# Designing a minibinder for a sponge glutaredoxin domain-containing protein

The target was a glutaredoxin domain-containing protein from Porifera.

Target sequence: MAAKELVDKILKENKVAVFSKSYCPYCKMAKASLNETGVKYYLMEMEDRPDCDAIQNYLAQLTGGRTVPRVFIGGVCIGGGSETQEMQRSGELVAKLKEVGAL

Starting minibinder: SEEEEYFRWMAENMTEAEFEAEGERMMAEFLRNAFGSDPEERARQIRLNDLYQKYYDRMLRRKRAR

The two are predicted to dock like this:
Amino acid sequence: MAAKELVDKILKENKVAVFSKSYCPYCKMAKASLNETGVKYYLMEMEDRPDCDAIQNYLAQLTGGRTVPRVFIGGVCIGGGSETQEMQRSGELVAKLKEVGAL
Amino acid sequence: SEEEEYFRWMAENMTEAEFEAEGERMMAEFLRNAFGSDPEERARQIRLNDLYQKYYDRMLRRKRAR
């Protein structure tokens, strides 16, 4: 499955999706912030995938950033780990998750 | 750049655990500076994240090629 098709399917099928690498501190922060809400989310840890570069390239086209994490709520990228943590601290993360029906 | 040279040194000289611990320390500093930061600081933060991932991936590939 081509990277575009795979990512588009994931975003269509999941209200919350995180594209991540397990060793990355920013990715750990994004996951911790989401875990505090109790939300269910799709998680791709992609560092060992043979198509990792292709997925990151497509994510760059979608969001303007190639780096992980890429966090999507309701099909819209909210940013990476620092943006996710700030939204959690302010209460905006829970509000957004409720808005899209993920909580 | 001095930052890229440091990341290269980390990848050549640190264990994975040491690299991750240094990344976490840099991340904490980044988060303190990101709040209220100007666009130049935000761009620097993006570049540091790019460098971290580039050199961590390089270190992993080198170790796995053995």

Nothing was measured at the bench: the structures and all effects on binding were computed predictions.

## Trial 1: M27L and N49Q

Binder Met27, in helix 2, became a branched leucine, and Asn49, in helix 3, became the longer amide glutamine. The starting design had no reliable placement on the target, so neither old residue had assignable contacts. Predicted binding was essentially unchanged, and the starting design was retained. Both mutations preserved side-chain character, and the variant's placement remained uncertain.

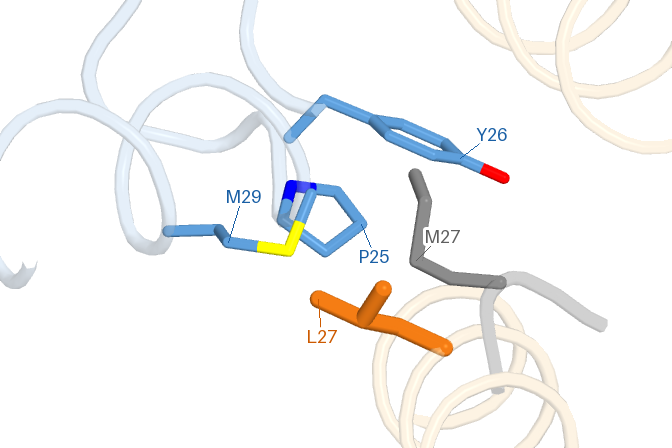
M27L with target Pro25, Tyr26 and Met29; in close-ups the old side chain is gray, the new one orange and target residues blue. In every panel, a dashed line is a polar contact in that particular model; a bond that most other predictions lack is treated as absent in the text.

## Trial 2: R42M and Y52K

Two mutations in binder helix 3 removed the charge of Arg42 and exchanged the ring of Tyr52 for a flexible, positive lysine. Neither residue had a known partner. The pair weakened predicted binding and was dropped. Losing either the charge or the ring could have mattered, but no dependable complex was available to distinguish them.

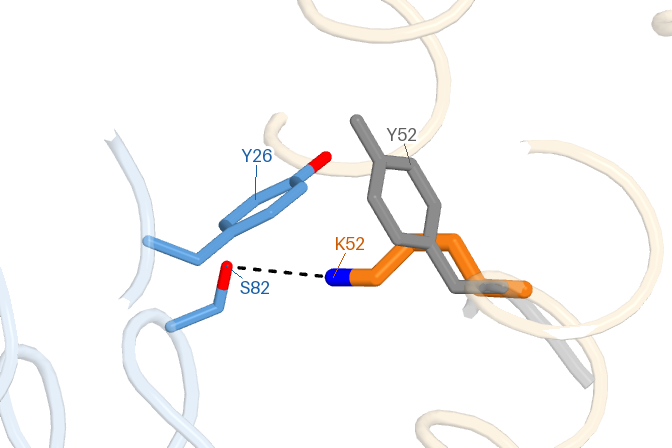
Y52K with target Tyr26 and Ser82, the old binder superimposed on the new pose.

## Trial 3: R61N and R64N

Arg61 and Arg64, of unknown contacts near the end of binder helix 3, both became short, neutral asparagines. Predicted binding stayed about level, so the starting design stood. The variant found no definite position, and the result suggested that these two charges together contributed little in this background.

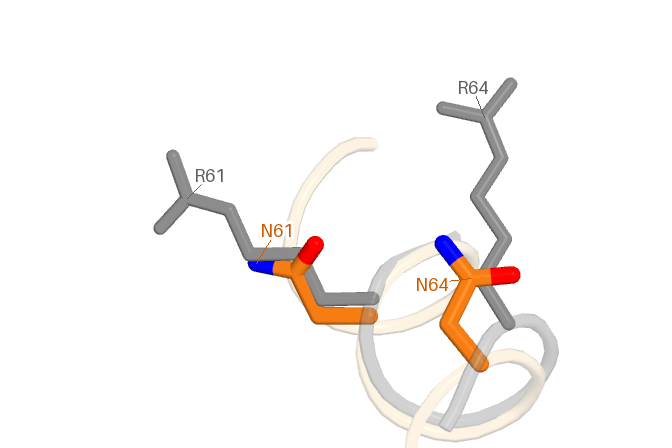
R61N and R64N, the old binder superimposed on the new pose, with no target residue near enough to draw.

## Trial 4: Q45W and N49L

Hydrophobic tryptophan and leucine replaced the amides Gln45 and Asn49, a turn apart in binder helix 3 and without established partners. Predicted binding was weaker, and neither mutation was kept. Nonpolar surface generally helps only when buried against a matching surface, and the uncertain complex offered no evidence of such a fit.

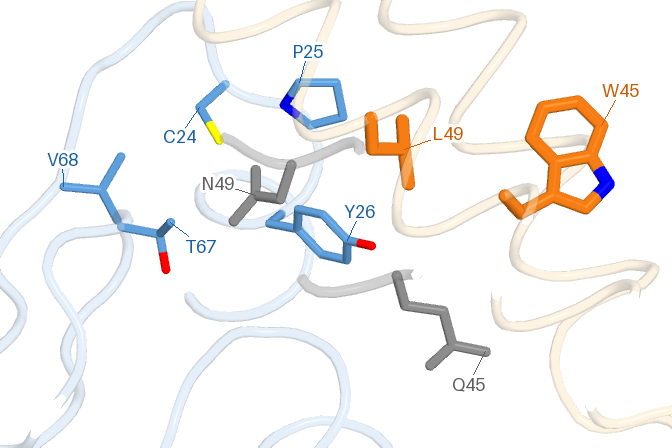
Q45W and N49L with target Cys24, Pro25, Tyr26, Thr67 and Val68.

## Trial 5: Q45Y, N49F and Y52A

This trial put rings at binder positions 45 and 49 while cutting Tyr52 back to alanine. What the old residues touched was unresolved. The variant was predicted to bind more weakly and was set aside. Moving aromatic bulk along helix 3 yielded no trustworthy arrangement, and the cost could not be assigned to one mutation.

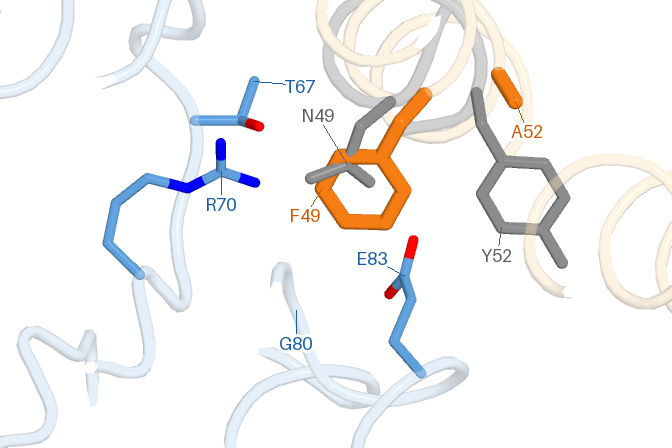
N49F and Y52A with target Thr67, Arg70, Gly80 and Glu83, the old binder superimposed on the new pose.

## Trial 6: E20W and Y56L

Binder Glu20, in helix 2, became tryptophan, and Tyr56, in helix 3, became leucine; neither had defined contacts. Weaker predicted binding left the starting design in place. The variant had given up a carboxylate and a phenol ring, either possibly useful, but its placement was too doubtful to supply an explanation.

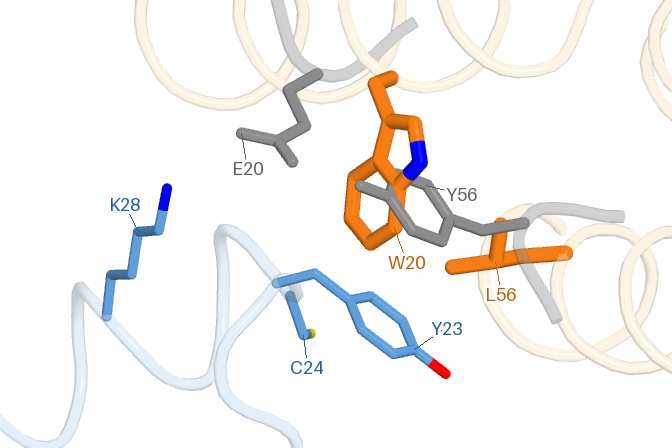
E20W and Y56L with target Tyr23, Cys24 and Lys28.

## Trial 7: E24R and Y56D

Arginine reversed the charge of Glu24 in binder helix 2, and a small acid replaced Tyr56. The partners of both were unknown. Predicted binding weakened, and the mutations were discarded. No reliable contacts emerged, although a second loss on replacing Tyr56 hinted that its ring was useful.

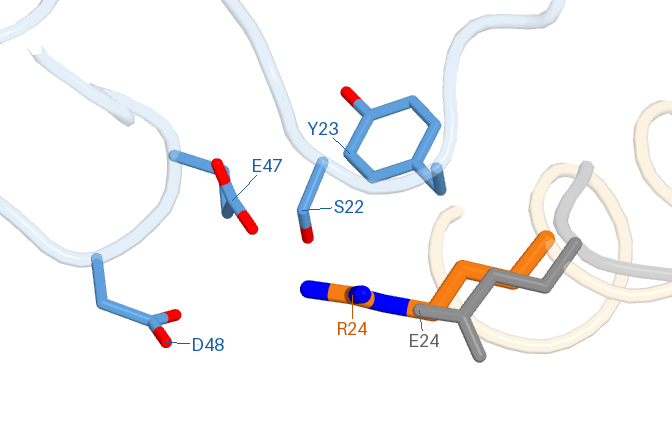
E24R with target Ser22, Tyr23, Glu47 and Asp48, the old binder superimposed on the new pose.

## Trial 8: E20V and Q53Y

Valine replaced binder Glu20, and tyrosine replaced Gln53 in helix 3, again at positions without assignable contacts. This combination gave weaker predicted binding and was not carried forward. The binding geometry stayed unsettled; the lost charge, valine's low helix propensity and tyrosine's bulk were all possible causes.

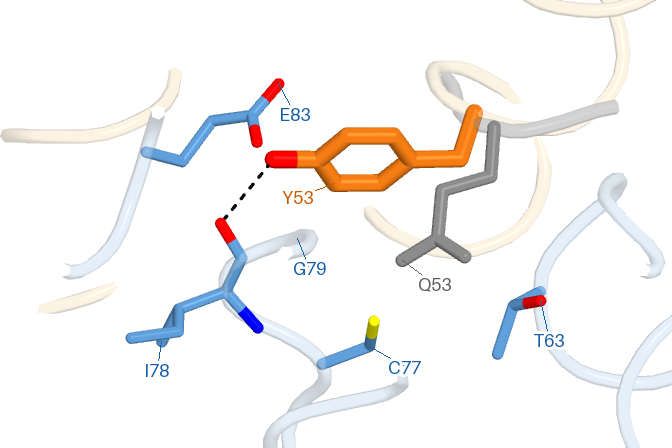
Q53Y with target Thr63, Cys77, Ile78, Gly79 and Glu83, the old binder superimposed on the new pose.

## Trial 9: N49L and Q53Y

Two earlier mutations were combined, placing leucine and tyrosine on successive turns of binder helix 3, where the original amides had no known partners. Binding was predicted to be weaker, so both amides stayed. The variant could not be placed reliably. Each mutation had now accompanied two losses, though neither had been tested alone.

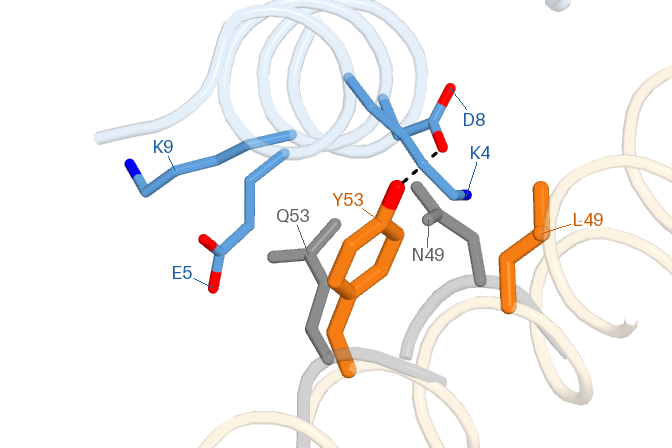
N49L and Q53Y with target Lys4, Glu5, Asp8 and Lys9, the old binder superimposed on the new pose.

## Trial 10: E20D and N49H

Binder Glu20 was shortened to aspartate, and Asn49 became histidine. Their original contacts were undetermined. There was no appreciable change in predicted binding, and the starting design was kept. Placement remained uncertain, but preserving an acid at 20 and a polar group at 49 may have explained the tolerance.

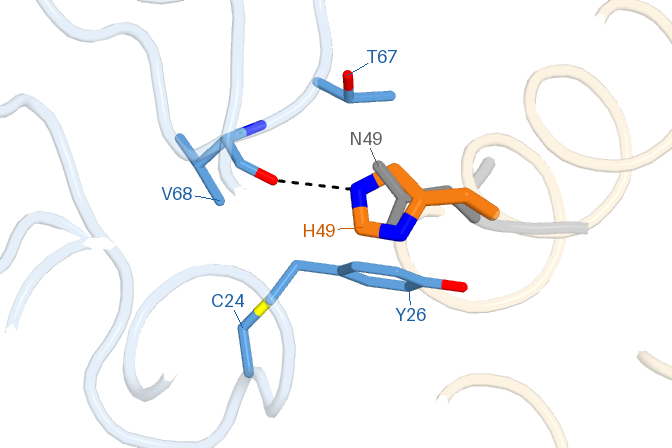
N49H with target Cys24, Tyr26, Thr67 and Val68.

## Trial 11: D50E and Y56K

In binder helix 3, Asp50 gained a methylene group and Tyr56 became lysine, neither having an identified partner. Predicted binding fell, and the pair was rejected. No dependable contacts explained this, but lysine was the third nonaromatic replacement for Tyr56 to accompany a loss.

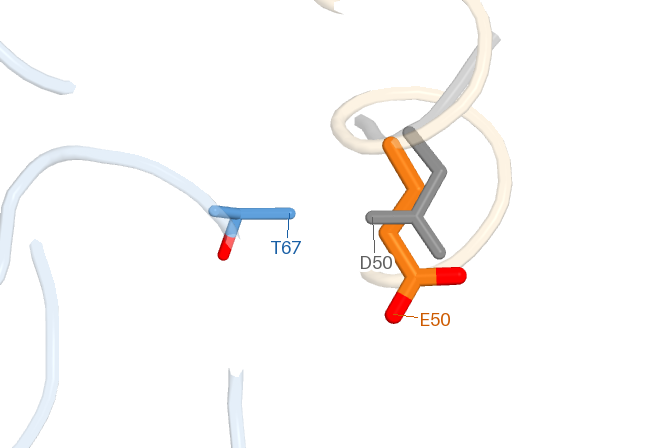
D50E with target Thr67.

## Trial 12: Q53F and R64K

Phenylalanine replaced binder Gln53, while lysine preserved the positive charge of Arg64. The old contacts were unresolved. The result was weaker predicted binding, and both mutations were dropped. The complex remained ill defined. Since position 64 had tolerated a more drastic change in trial 3, the ring at 53 seemed the likelier cause.

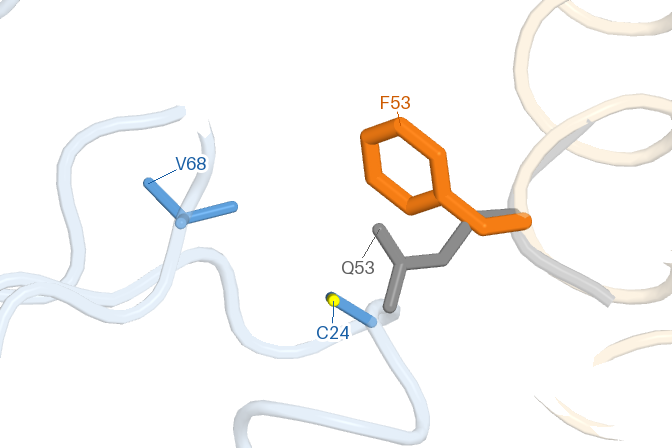
Q53F with target Cys24 and Val68, the old binder superimposed on the new pose.

## Trial 13: Q53E and R61N

Binder helix 3 became more negative as Gln53 changed to glutamate and Arg61 to asparagine; neither had established contacts. Predicted binding was weaker, leaving the starting sequence as the best design so far. There was no reliable geometry to interpret, but the tolerance of R61N in trial 3 pointed tentatively to the acid at 53.

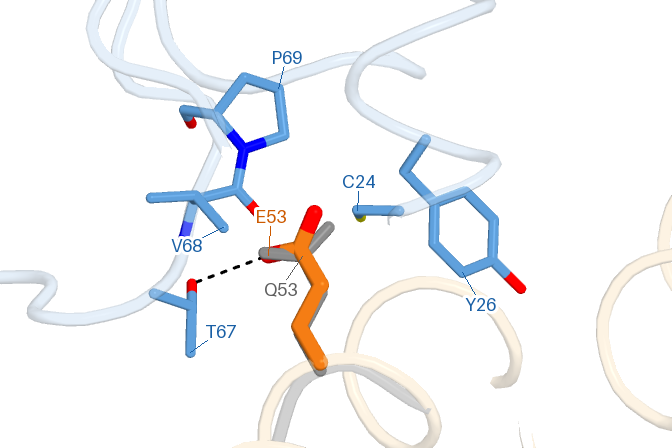
Q53E with target Cys24, Tyr26, Thr67, Val68 and Pro69, the old binder superimposed on the new pose.

## Trial 14: E24D, L31F and Q45E

In binder helix 2, Glu24 was shortened to aspartate and Leu31 enlarged to phenylalanine. In helix 3, Gln45 became glutamate, similar in shape but charged. None of the old residues had assignable contacts. Predicted binding became far stronger, and this variant became the best design so far.

The binder now took up a well-defined position. Its Asp24 formed a salt bridge with target Lys28, its Phe31 rested against target Met29, and its Glu45 just grazed target Tyr26. All three thus met one short helical stretch of the target. Aspartate has fewer rotatable bonds than glutamate and may have paired with the lysine at a lower cost in flexibility, while phenylalanine offered the methionine a nonpolar face. Because the mutations arrived together, none could take sole credit.

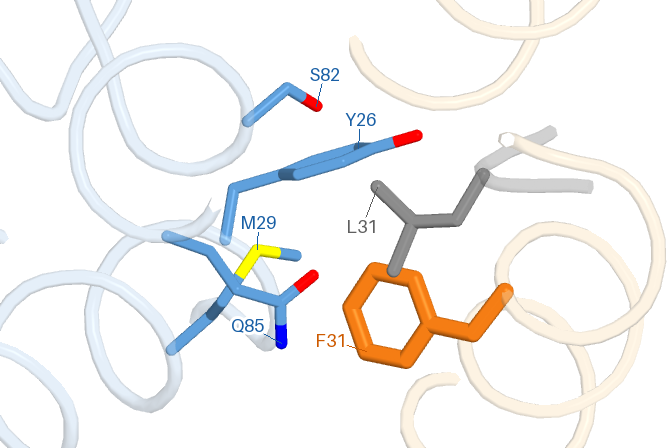
L31F with target Tyr26, Met29, Ser82 and Gln85.

## Trial 15: F31M, E45I and Y56M

Methionine replaced two binder rings: Phe31, which lay against target Met29, and Tyr56, which lay against Tyr23 in a target loop. Isoleucine replaced binder Glu45, which brushed target Tyr26. Predicted binding was far weaker, and the trial 14 design was retained.

Binder Met31 touched target Met29 and Gln85, Ile45 packed against target Tyr26, and Met56 still reached target Tyr23. Elsewhere, binder Phe35 gained contact with target Arg89, while binder Leu60 lost contact with target Glu47. These contacts did not readily explain so large a loss. One inference, consistent with every replacement of Tyr56, was that a flat ring suited target Tyr23 better than a nonaromatic chain did. Removing the acid at 45 may also have contributed.

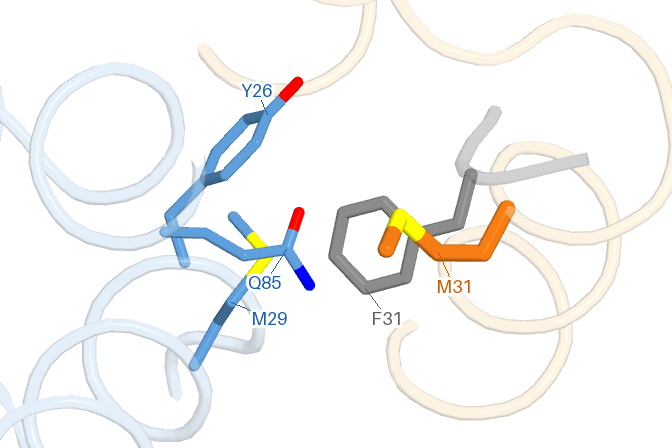
F31M with target Tyr26, Met29 and Gln85.

## Trial 16: F31L and Q53I

Binder Phe31, in contact with target Met29, returned to leucine. Binder Gln53 became isoleucine; it had made one hydrogen bond through its own backbone to target Tyr23 and another to the backbone of target Val68. The pair strengthened predicted binding, and both mutations were carried forward.

Leu31 made only glancing contact with target Met29. Ile53 gave up the bond to target Val68, kept the backbone bond, and nestled against target Tyr23 and Cys24. A compact side chain may have fitted this loop better than glutamine or the rings and acid tried earlier, though those trials used a different background. The result also showed that Phe31 was dispensable, at least alongside Ile53.

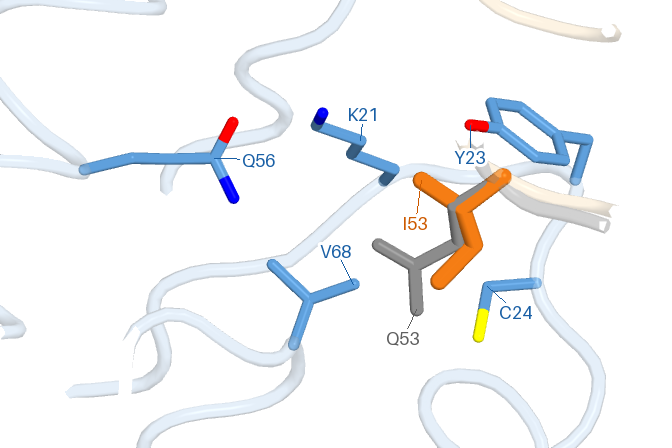
Q53I with target Lys21, Tyr23, Cys24, Gln56 and Val68.

## Trial 17: D24E and N49L

Binder Asp24, the salt-bridge partner of target Lys28, was lengthened to glutamate. Binder Asn49, which lay against target Tyr26, became leucine. Predicted binding weakened sharply, so the trial 16 design stayed.

The variant no longer had a reliable placement, and new contacts could not be assigned. Glutamate kept the charge but may have held it at an unsuitable distance, while leucine removed a polar group beside the target's tyrosine. Either mutation, or both, could have been responsible.

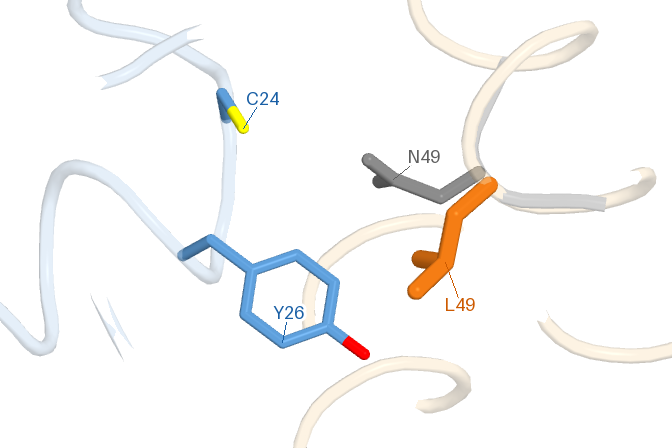
N49L with target Cys24 and Tyr26, the variant superimposed on the earlier design's pose.

## Trial 18: Y52H and I53N

Histidine replaced binder Tyr52, which had hydrogen-bonded to the backbone of target Tyr23 and packed against that residue and Pro25. Asparagine replaced binder Ile53, which had touched target Tyr23 and Cys24 and made a backbone hydrogen bond to the former. Stronger predicted binding made this the best design so far.

His52 retained only the packing against target Tyr23. Asn53 kept its backbone bond and packing with that tyrosine but lost target Cys24. Farther along the helix, binder Arg42 gained a salt bridge with target Glu83. The local contacts alone did not explain the gain; the compact, polar pair may have let helix 3 settle so that the distant charges could meet. The two mutations' effects were not separated.

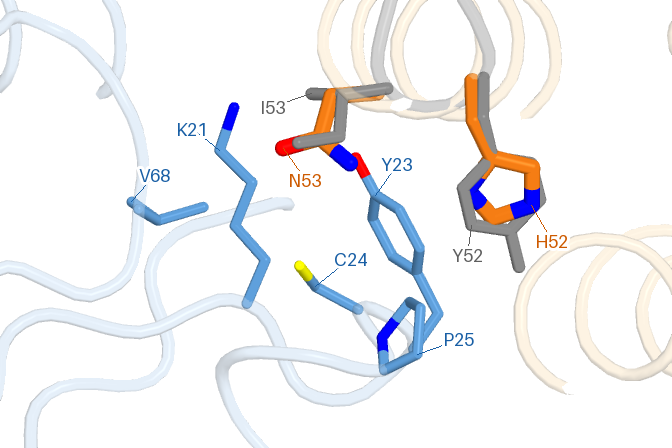
Y52H and I53N with target Lys21, Tyr23, Cys24, Pro25 and Val68.

## Trial 19: D24E and N49F

Glutamate again replaced binder Asp24, which paired with target Lys28, while phenylalanine replaced binder Asn49 beside target Tyr26. The variant was predicted to bind far more weakly and was discarded.

As in trial 17, the binder lost its defined position. The shared D24E was a natural suspect, since no design with Glu24 had been placed reliably. However, every variant with leucine or phenylalanine at 49 had also lost ground, so both explanations remained open.

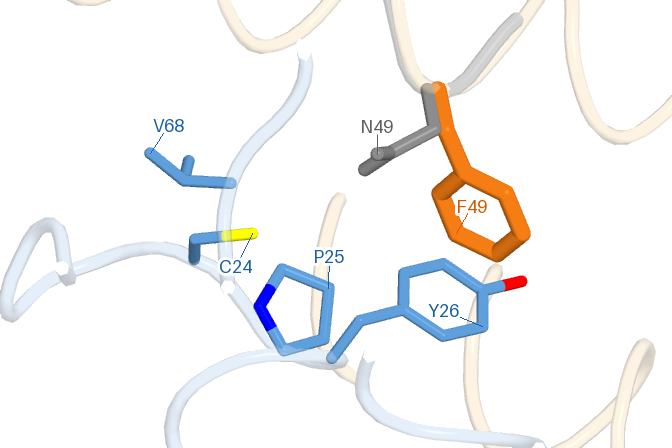
N49F with target Cys24, Pro25, Tyr26 and Val68, the variant superimposed on the earlier design's pose.

## The resulting design

The best design overall came from trial 18. It differed from the start by E24D, Q45E, Y52H and Q53N, and its predicted binding was far stronger.

Final sequence: SEEEEYFRWMAENMTEAEFEAEGDRMMAEFLRNAFGSDPEERAREIRLNDLHNKYYDRMLRRKRAR

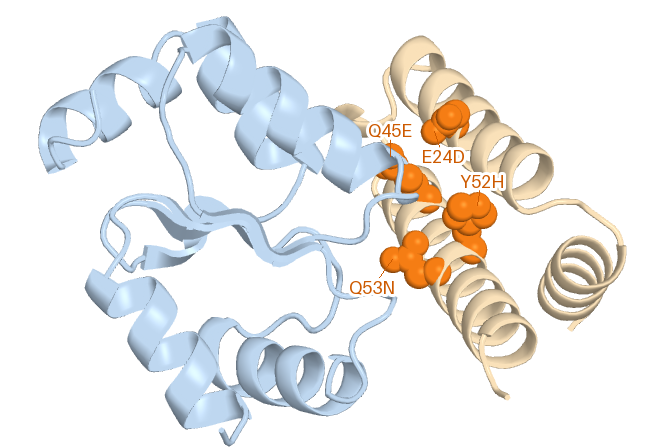
The whole final complex, with the target pale blue, the binder pale orange and side chains that differ from the start as orange spheres.

## What this target wants from a binder

The predictions favored a binder that gathered helix 3 around the target's loop residue Tyr23. Binder His52, Asn53, Tyr56 and Leu60 packed against it, while Asp57 and the backbone of Asn53 supplied hydrogen bonds. The preferred designs had a ring at 52, a compact, uncharged residue at 53 and tyrosine at 56.

On the adjoining target helix, the predictions favored polar partners for Tyr26: binder Glu45 hydrogen-bonded to it in the final complex, and Asn49 lay against it. Nonpolar binder Met27 covered target Pro25, Tyr26 and Met29, and leucine at 31 sufficed against Met29.

Complementary charges surrounded this patch. Binder Glu20 and the short acid Asp24 paired with target Lys28, binder Asp57 with target Lys21, binder Arg42 with target Glu83, and binder Arg64 with target Asp48.

The predictions disfavored binders with a longer or positive residue at 24, hydrophobic residues at 20, 45 or 49, a large ring or an acid at 53, or no ring at 52 or 56. These preferences were inferred from combined mutations, many in designs of uncertain placement. Overall, the predictions favored matched charges and close-fitting side chains over added hydrophobic bulk.